Fitting a nanobody to an XRE-family transcriptional regulator

This site asks a binder to cover a small hydrophobic patch set among charged side chains. The target, a bacterial transcriptional regulator of the XRE family, presents helical leucines flanked by lysines and arginines, with a few acids nearby. Burying the leucines sheds water, but any charge buried with them needs a partner.

Target sequence: MDIRDVFGKNLKLYRLKIGISQDALAAKMGVDRAHVSSMERGQQNVTIITLWHAALALDVKPAALLDDQAQD

Starting nanobody: QVQLVESGGGLVQAGGSLRLSCAASGFSEDIVFQAWYRQAPGKEREWVAAIFLEGDIKRYADSVKGRFTISRDNAKNTVYLQMNSLKPEDTAVYYCNVAVMKEESKDDAYWGQGTQVTVSA

A model of the two together, with the target as the first chain:
């Protein structure tokens, strides 16, 4: 289990929940679309501040973006 | 050209089962993500279950874990949602979502028109 992969998957799930593009999420977060794409693919070791900005952009708690929701 | 065909919704009594299908066709890019979202009247849309195709990784919302199972037929690009032990609170329009990987890792997503699921007491 890679926490970057957990974050990336949650980022995609919650972005699509509100129906916005990677470009739109990037604009809300103040980053490039390429960074959002890298994050969603589990390729970014994001800062706590970036995690916070993502949570604000998606109107979720930061904890939701770190939740591993695999079915056991 | 691009088509998402949803089926399997309907009216069912509490405790019953339904199986939703979403057939994806007409995509020229690789599909990387298939999921079900739902929206009940007066509520926010919520994700229900998803498959990340790389690694066949499945995720479920807490409210449906143990009751719903997502699966896919790789040959047909069709995703299914088996819904067991249905409750009135599962009543919603269920939307199929498909995301593709475009050039240089750009993600692009498509939505079905939705299928109504109604669970009566």
């Amino acid at each position: 289990m890679d926490i970057r992969d957990v974050f990336g998957k949650n980022l995609k799930l919650y972005r699509l929940k509100i129906g916005i593009s990677q470009d739109a999420l990037a604009a809300k977060m103040g980053v490039d679309r390429a960074h959002v794409s890298s994050m969603e693919r589990g390729q970014q070791n994001v800062t706590i501040i970036t995690l916070w900005h993502a949570a604000l952009a998606l109107d979720v708690k930061p904890a939701a973006l770190l939740d591993d929701q695999a079915q056991d | 050209q691009v088509q998402l065909v949803e089926s399997g919704g309907g009216l069912v009594q509490a405790g019953g089962s339904l199986r939703l299908s979403c057939a994806a066709s007409g995509f020229s890019e690789d599909i990387v993500f298939q999921a079900w979202y739902r929206q009940a009247p007066g509520k926010e849309r919520e994700w229900v279950a998803a498959i990340f195709l790389e690694g066949d990784i499945k995720r479920y919302a807490d409210s449906v874990k143990g009751r719903f199972t997502i699966s896919r037929d790789n040959a047909k690009n069709t995703v299914y949602l088996q819904m067991n032990s249905l409750k009135p609170e599962d009543t919603a329009v269920y939307y199929c979502n498909v995301a593709v990987m475009k050039e240089e890792s750009k993600d692009d997503a498509y939505w079905g028109q939705g299928t109504q699921v109604t669970v009566s007491a």

All structures and changes in binding here are computed predictions, not measurements. Numbering is sequential along each chain, not by an antibody scheme.

At the start, the binder's Phe33, Tyr37, Trp47, Phe52 and Trp111 cover the target surface around Leu13 and Leu16. CDR3 reaches a polar region around the target's Gln22, Arg33 and Ser37, while CDR2 and the adjoining framework meet its C-terminal tail. Each step is compared with the incumbent, the best design so far.

Step 1. Predicted binding with F33N/S105D worsens sharply. The binder's Phe33, in CDR1, lies against the target's Lys12, Leu13 and Leu16, while Ser105, in CDR3, makes a backbone hydrogen bond to the target's Ser37 and touches Arg41. The variant has no reliable pose, so its contacts cannot be read. A small amide is probably a poor cover for leucines, but the two swaps cannot be separated.

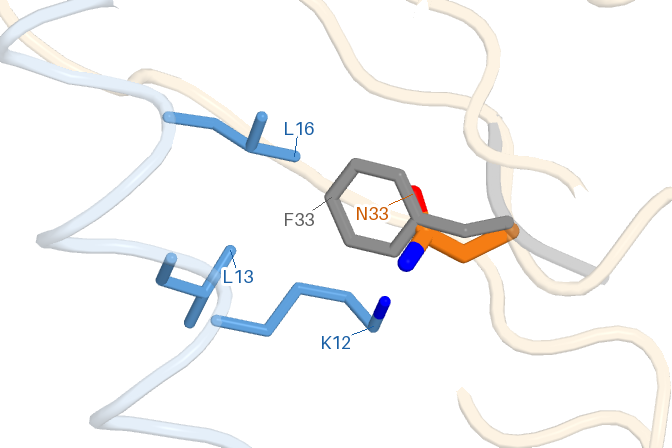
F33N on the earlier design's pose beside the target's Lys12, Leu13 and Leu16, with the old side chain gray, the new one orange and target residues blue. In every panel, a dashed line is a polar contact in that particular model; the discussion ignores those that don't recur across predictions.

Step 2. F33N/F52N/K106D renders the modelled binder far less sticky toward the target. The binder's Phe52, in CDR2, shares the target's Lys12 and Leu13 with Phe33 and also reaches Lys9. Losing both rings plausibly strips the patch of its cover, and no dependable complex emerges. The charge reversal at binder Lys106, which rests on the target's Arg33, is an added unknown.

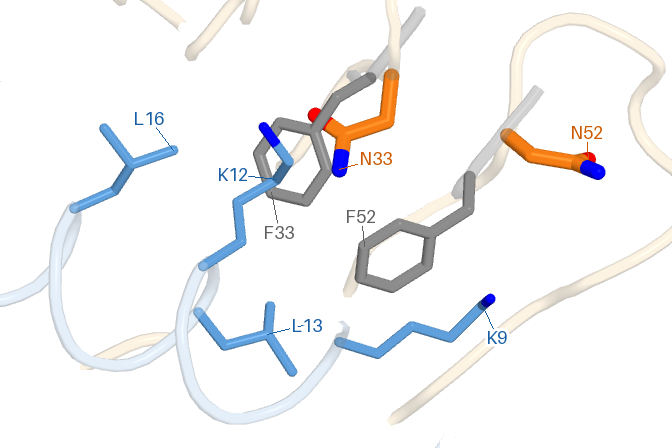
F33N and F52N on the earlier pose, with the target's Lys9, Lys12, Leu13 and Leu16.

Step 3. In the presence of I57Y/S105N, predicted binding appears greatly diminished. The binder's Ile57, in CDR2, leans on the target's Lys9, and Ser105 sits by the target's Ser37 and Arg41. Both replacements are larger, so crowding is conceivable, but the placement is too uncertain to show it.

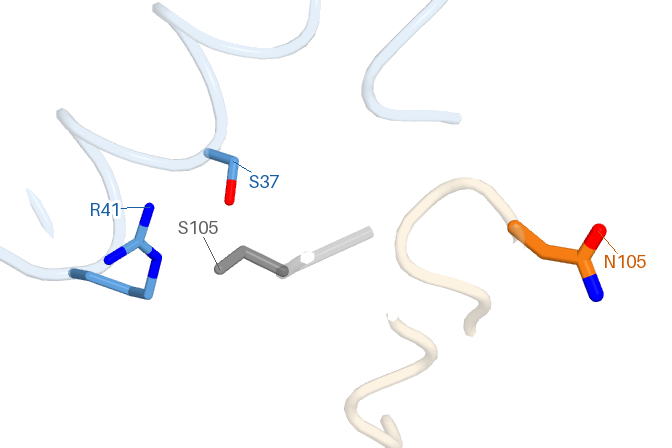
S105N on the earlier pose, near the target's Ser37 and Arg41.

Step 4. The bottom line on R59Y/S105Y is much poorer predicted binding. The binder's Arg59, in CDR2, pairs with Asp68 in the target's tail and lies along Gln69 and Ala70. Tyrosine cannot make that salt bridge, and a second tyrosine adds considerable bulk to CDR3. With no settled pose, either could be responsible.

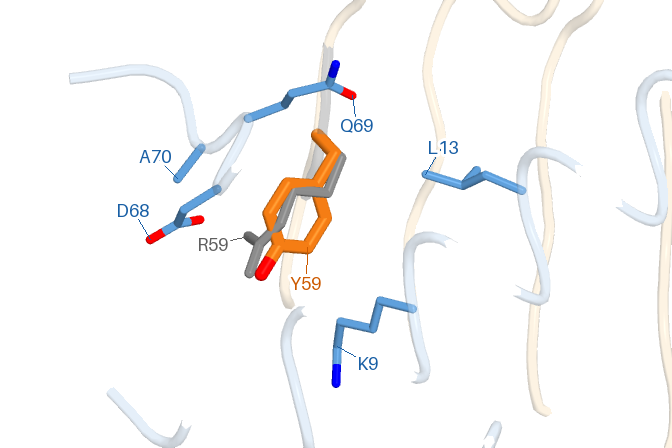
R59Y on the earlier pose, with the target's Asp68, Gln69 and Ala70.

Step 5. Judged against the incumbent, R59T/N97M/D107Y confers greatly diminished binding in the prediction. The binder's Asp107, in CDR3, bridges to the target's Lys12 and Arg15 and makes a backbone hydrogen bond to Gln22, despite the like charge of Glu40 nearby. Binder Asn97, at the base of that loop, only grazes the target's Leu16. Removing the charges at both 59 and 107 may be why the variant cannot be placed.

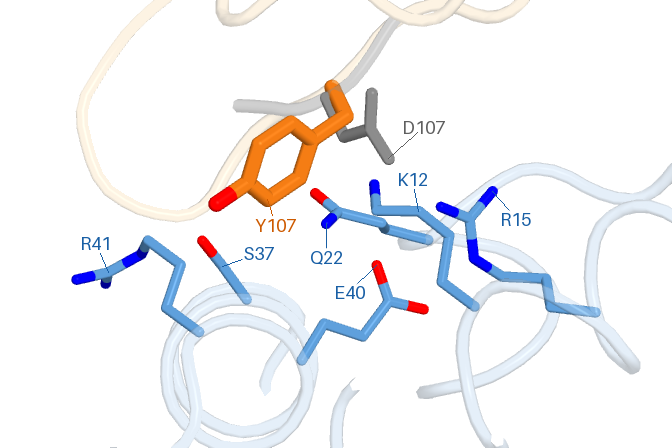
D107Y on the earlier pose, among the target's Lys12, Arg15, Gln22 and Glu40.

Step 6. Binding with K58L/R59I/K106Y is predicted to fall steeply. The binder's Lys58 merely brushes the target's Ala70 and Gln71, whereas Arg59 holds Asp68 of the tail and Lys106 rests on the target's Arg33. Three charged residues become neutral and more hydrophobic at once, and no trustworthy pose remains to say which matters.

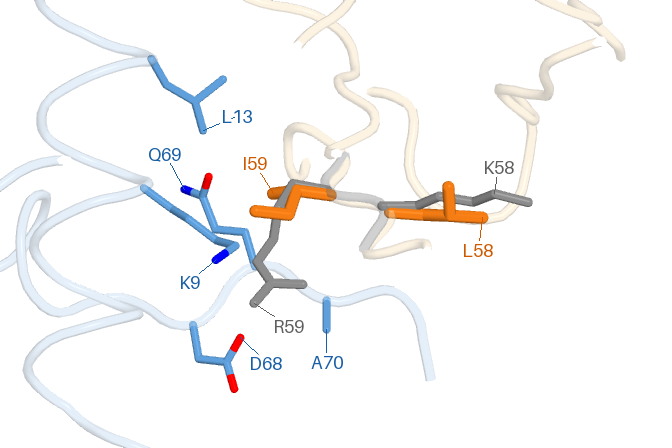
R59I and K58L on the earlier pose, by the target's Asp68, Gln69 and Ala70.

Step 7. F33M/A50R makes the binder much less sticky in the model, with no credible docking. Methionine keeps binder position 33 hydrophobic but gives up the flat ring. The binder's Ala50, in CDR2, is just within reach of the target's Leu13, so arginine there would bring bulk and positive charge to a leucine flanked by lysines. Either change could spoil the fit.

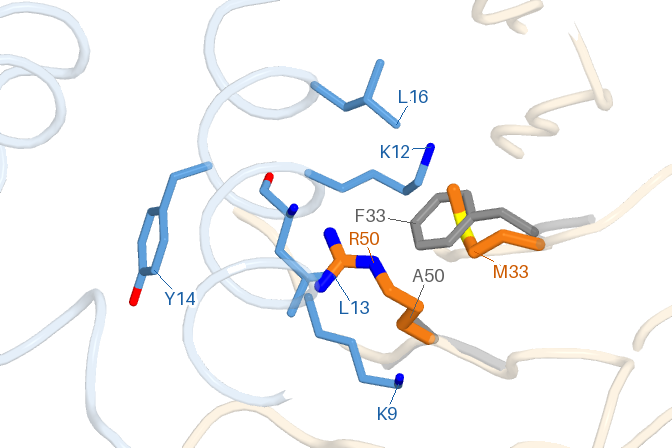
F33M and A50R on the earlier pose, with the target's Lys9, Lys12, Leu13 and Leu16.

Step 8. With F52T/K58R/D107N present, computed binding appears severely reduced and the pose is uncertain. The swap at binder position 58 is conservative, but the others remove a ring from the target's Leu13 and a charge from its Lys12 and Arg15. Asparagine has nearly the shape of aspartate but cannot form salt bridges, though its share of the loss is unknown.

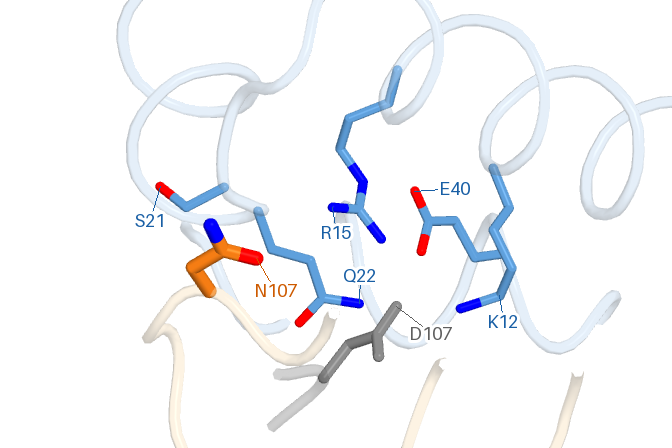
D107N on the earlier pose, near the target's Lys12, Arg15, Gln22 and Glu40.

Step 9. For N97F/D107Q, the upshot is far poorer predicted binding, without a reliable complex. A third neutral residue at binder position 107 accompanies a large loss, suggesting that the target's Lys12 and Arg15 want an acid. The new ring at binder position 97, where asparagine hardly reaches the target's Leu16, could also be too large.

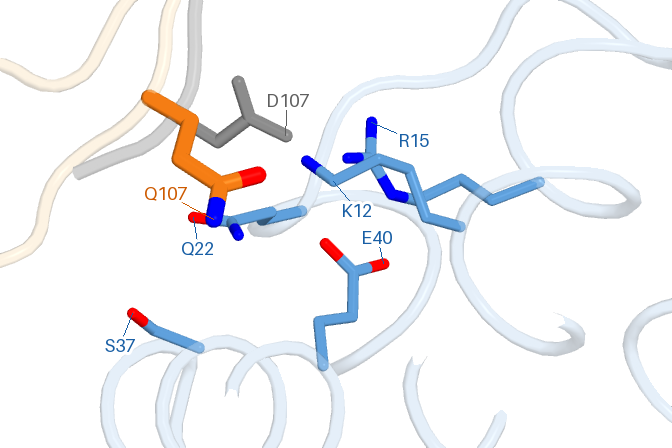
D107Q on the earlier pose, facing the target's Lys12, Arg15, Gln22 and Glu40.

Step 10. Against the incumbent, F52W/I57T confers improved predicted binding. The binder's Trp52 covers the target's Lys9, Lys12 and Leu13, as phenylalanine did, and Thr57 keeps the contact with Lys9. Binder Arg59 also gains a salt bridge to the target's Asp5. The broader indole may cover the leucine and the lysine stems more fully, but neither swap is tested alone. Both are carried forward.

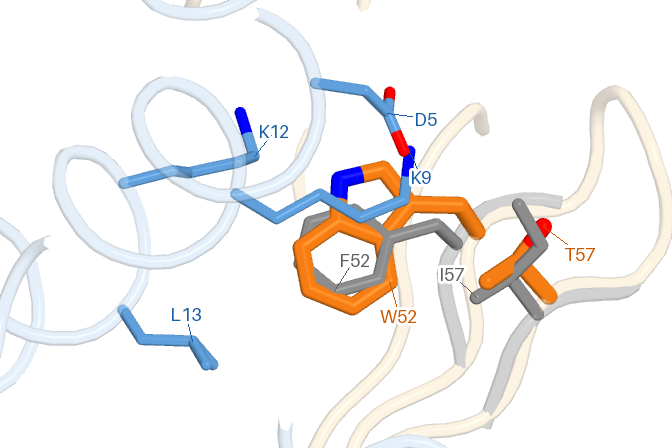
F52W and I57T with the target's Asp5, Lys9, Lys12 and Leu13.

Step 11. Predicted binding with S105D/D107E improves. The binder's Asp105 keeps the backbone hydrogen bonds that serine makes in the incumbent, to the target's Arg33 and Ser37, and adds packing and a salt bridge with Arg41. Binder Glu107 retains the target's Lys12 and the backbone bond to Gln22, but loses the Arg15 bridge and the packing on Gln22, and remains near Glu40. Acids plausibly suit this basic surface, though the credit cannot be divided. This becomes the incumbent.

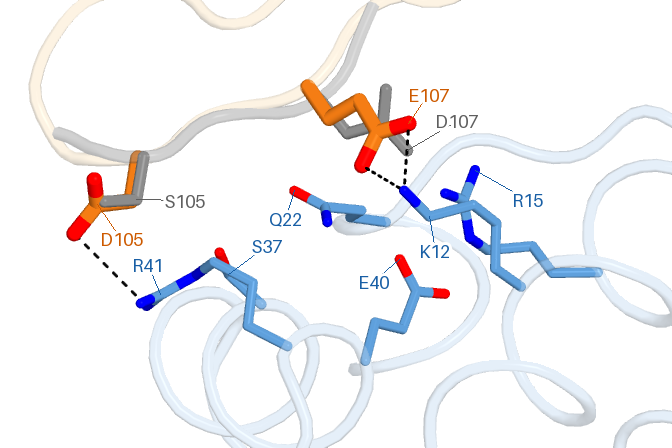
D107E and S105D among the target's Lys12, Arg15, Gln22, Ser37, Glu40 and Arg41.

Step 12. T57Q/N97I/K106W leaves the modelled binder less sticky toward the target. The binder's Gln57 still meets the target's Lys9, and Ile97 still only skims Leu16. The visible difference is at binder position 106, where the incumbent's lysine pairs with the target's Asp23. Tryptophan keeps the contact with the target's Arg33 but forfeits that salt bridge, a likely contributor to the decline.

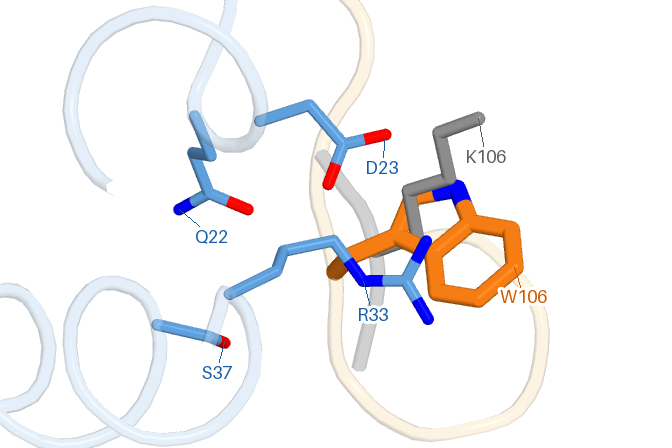
K106W beside the target's Gln22, Asp23, Arg33 and Ser37.

Step 13. In the presence of R59V/D105S, predicted binding appears drastically weakened. In the incumbent, the binder's Arg59 simply lies along the target's Gln69 and Ala70, while Asp105 pairs with the target's Arg41. The swaps shorten the first side chain and remove the charge from the second, and no reliable pose survives to show what either costs.

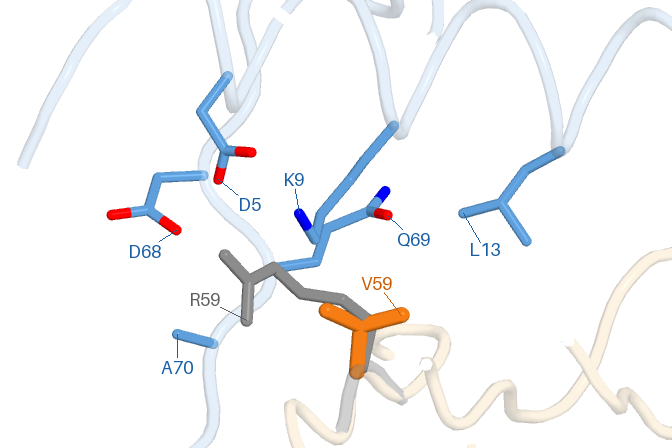
R59V on the earlier pose, with the target's Asp5, Asp68, Gln69 and Ala70.

Step 14. The verdict on T57I/R59V is much poorer computed binding. Binder position 57 regains its original isoleucine next to the target's Lys9, and Asp105 stays, yet the variant cannot be placed with confidence. The valine by the target's tail is shared with step 13, but is not isolated in either.

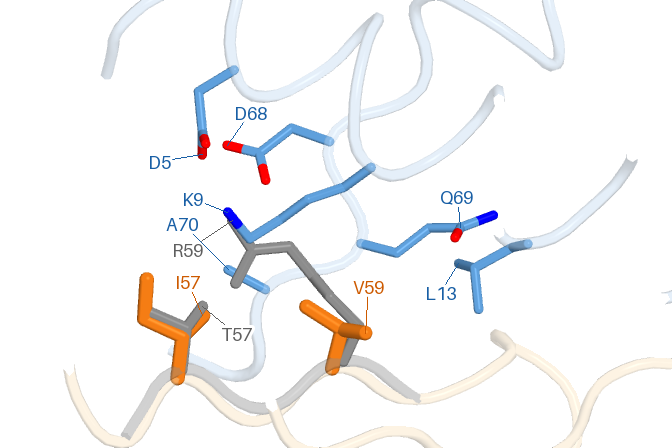
R59V and T57I on the earlier pose, near the target's Lys9, Gln69 and Ala70.

Step 15. Compared with the incumbent, T57I/R59V/D105S confers far weaker predicted binding. This combines the previous two variants, altering the binder's contacts with the target's Lys9, tail and Arg41 together. The pose is again unresolved, so it adds little about any single swap.

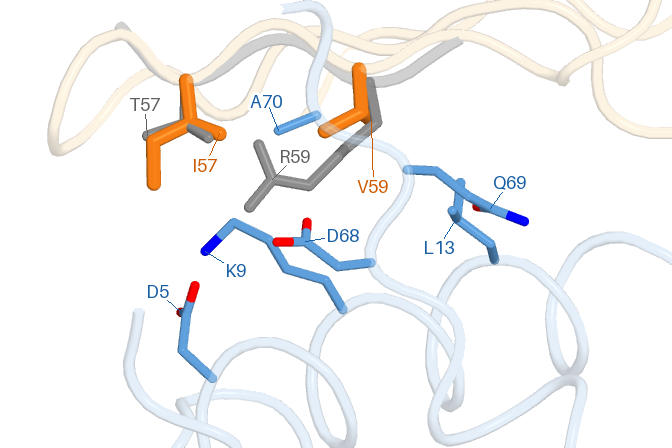
R59V and T57I on the earlier pose, with the target's Asp5, Lys9, Asp68 and Gln69.

Step 16. Binding with F33L/K106F is predicted to worsen greatly, with no dependable pose. Leucine offers the target's Lys12, Leu13 and Leu16 a smaller, branched surface in place of a ring. Phenylalanine at binder position 106 cannot pair with the target's Asp23. Both losses may count.

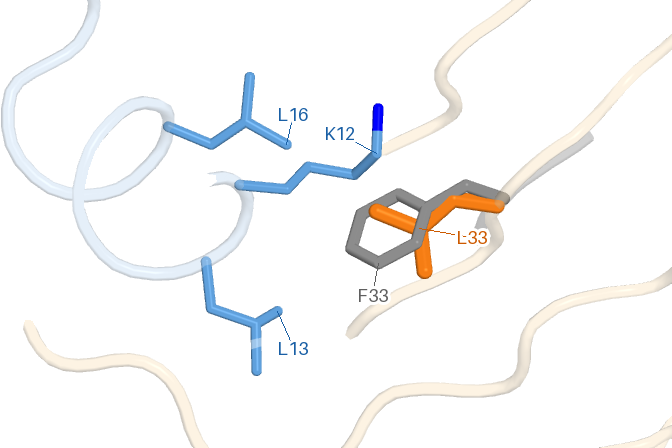
F33L with the target's Lys12, Leu13 and Leu16.

Step 17. R59V/N97V/D105S renders the binder stickier in the prediction. The binder's Val59 touches only Gln69 of the target, and Ser105 keeps its backbone bonds while giving up the target's Arg41. Binder Lys58 gains a backbone-to-backbone hydrogen bond with the target's Gln71, Asp62 no longer sits near the like-charged target Asp67, and Trp47 loses the target's Tyr14. This variant differs from step 13 only by N97V, so that swap makes the difference in this background. The contacts do not explain why, since Val97 scarcely reaches the target's Leu16; it may steady the base of CDR3. All three swaps are carried forward.

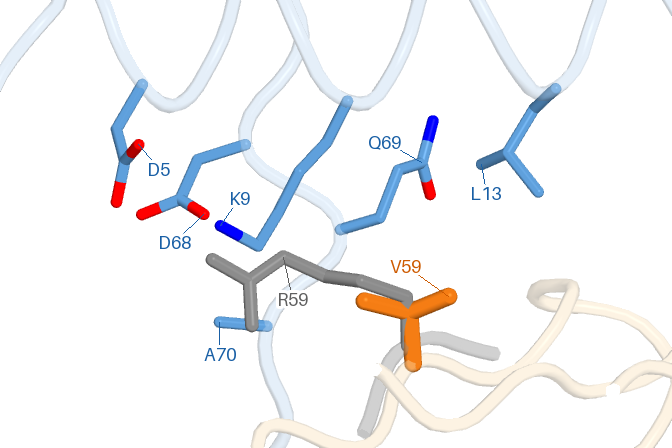
R59V beside the target's Asp5, Asp68, Gln69 and Ala70.

Step 18. With F33S/S105D in place, predicted binding appears greatly diminished, and the pose is unreliable. Aspartate at binder position 105, where serine bonds through the backbone to the target's Arg33 and Ser37, was accommodated in step 11, albeit in another background. Suspicion therefore falls on the small serine at binder position 33, which would leave the target's Leu13 and Leu16 poorly covered.

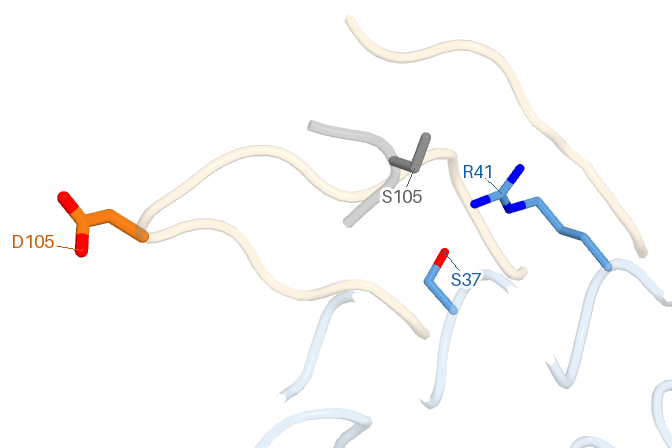
S105D on the earlier pose, by the target's Ser37 and Arg41.

The best design overall comes from step 17 and carries F52W/I57T/R59V/N97V/D107E. It is predicted to bind far better than the starting nanobody, with a confidently modelled interface.

Final sequence: QVQLVESGGGLVQAGGSLRLSCAASGFSEDIVFQAWYRQAPGKEREWVAAIWLEGDTKVYADSVKGRFTISRDNAKNTVYLQMNSLKPEDTAVYYCVVAVMKEESKEDAYWGQGTQVTVSA

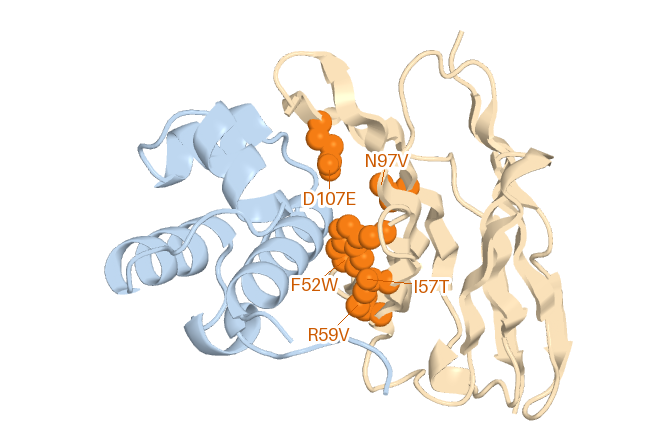
The whole final complex, with the target pale blue, the binder pale orange and the side chains that differ from the start as orange spheres.

The predictions favor aromatic cover for the target's Leu13 and Leu16 and the neighboring lysine stems. The binder's Phe33 and Trp52 supply it, supported by the untested framework residues Tyr37, Trp47 and Trp111. Every variant that replaces Phe33 or puts a small polar residue at 52 fares much worse, although always alongside other swaps.

Around that core, the predictions favor matched charges: binder Glu107, which in the final model bridges both the target's Lys12 and Arg15, Lys106 against the target's Asp23, and the unchanged Glu44 against its Lys17. Binder position 105 makes backbone bonds and can be serine or aspartate, depending on context. Threonine at 57 is accommodated beside the target's Lys9, and valine at 97 is favored in the final background, the only one in which valine at 59 fares well. The changes to avoid, on this evidence, are stripping rings from the leucine patch, neutralizing position 107, replacing Lys106, and probably putting a large charged residue at 50.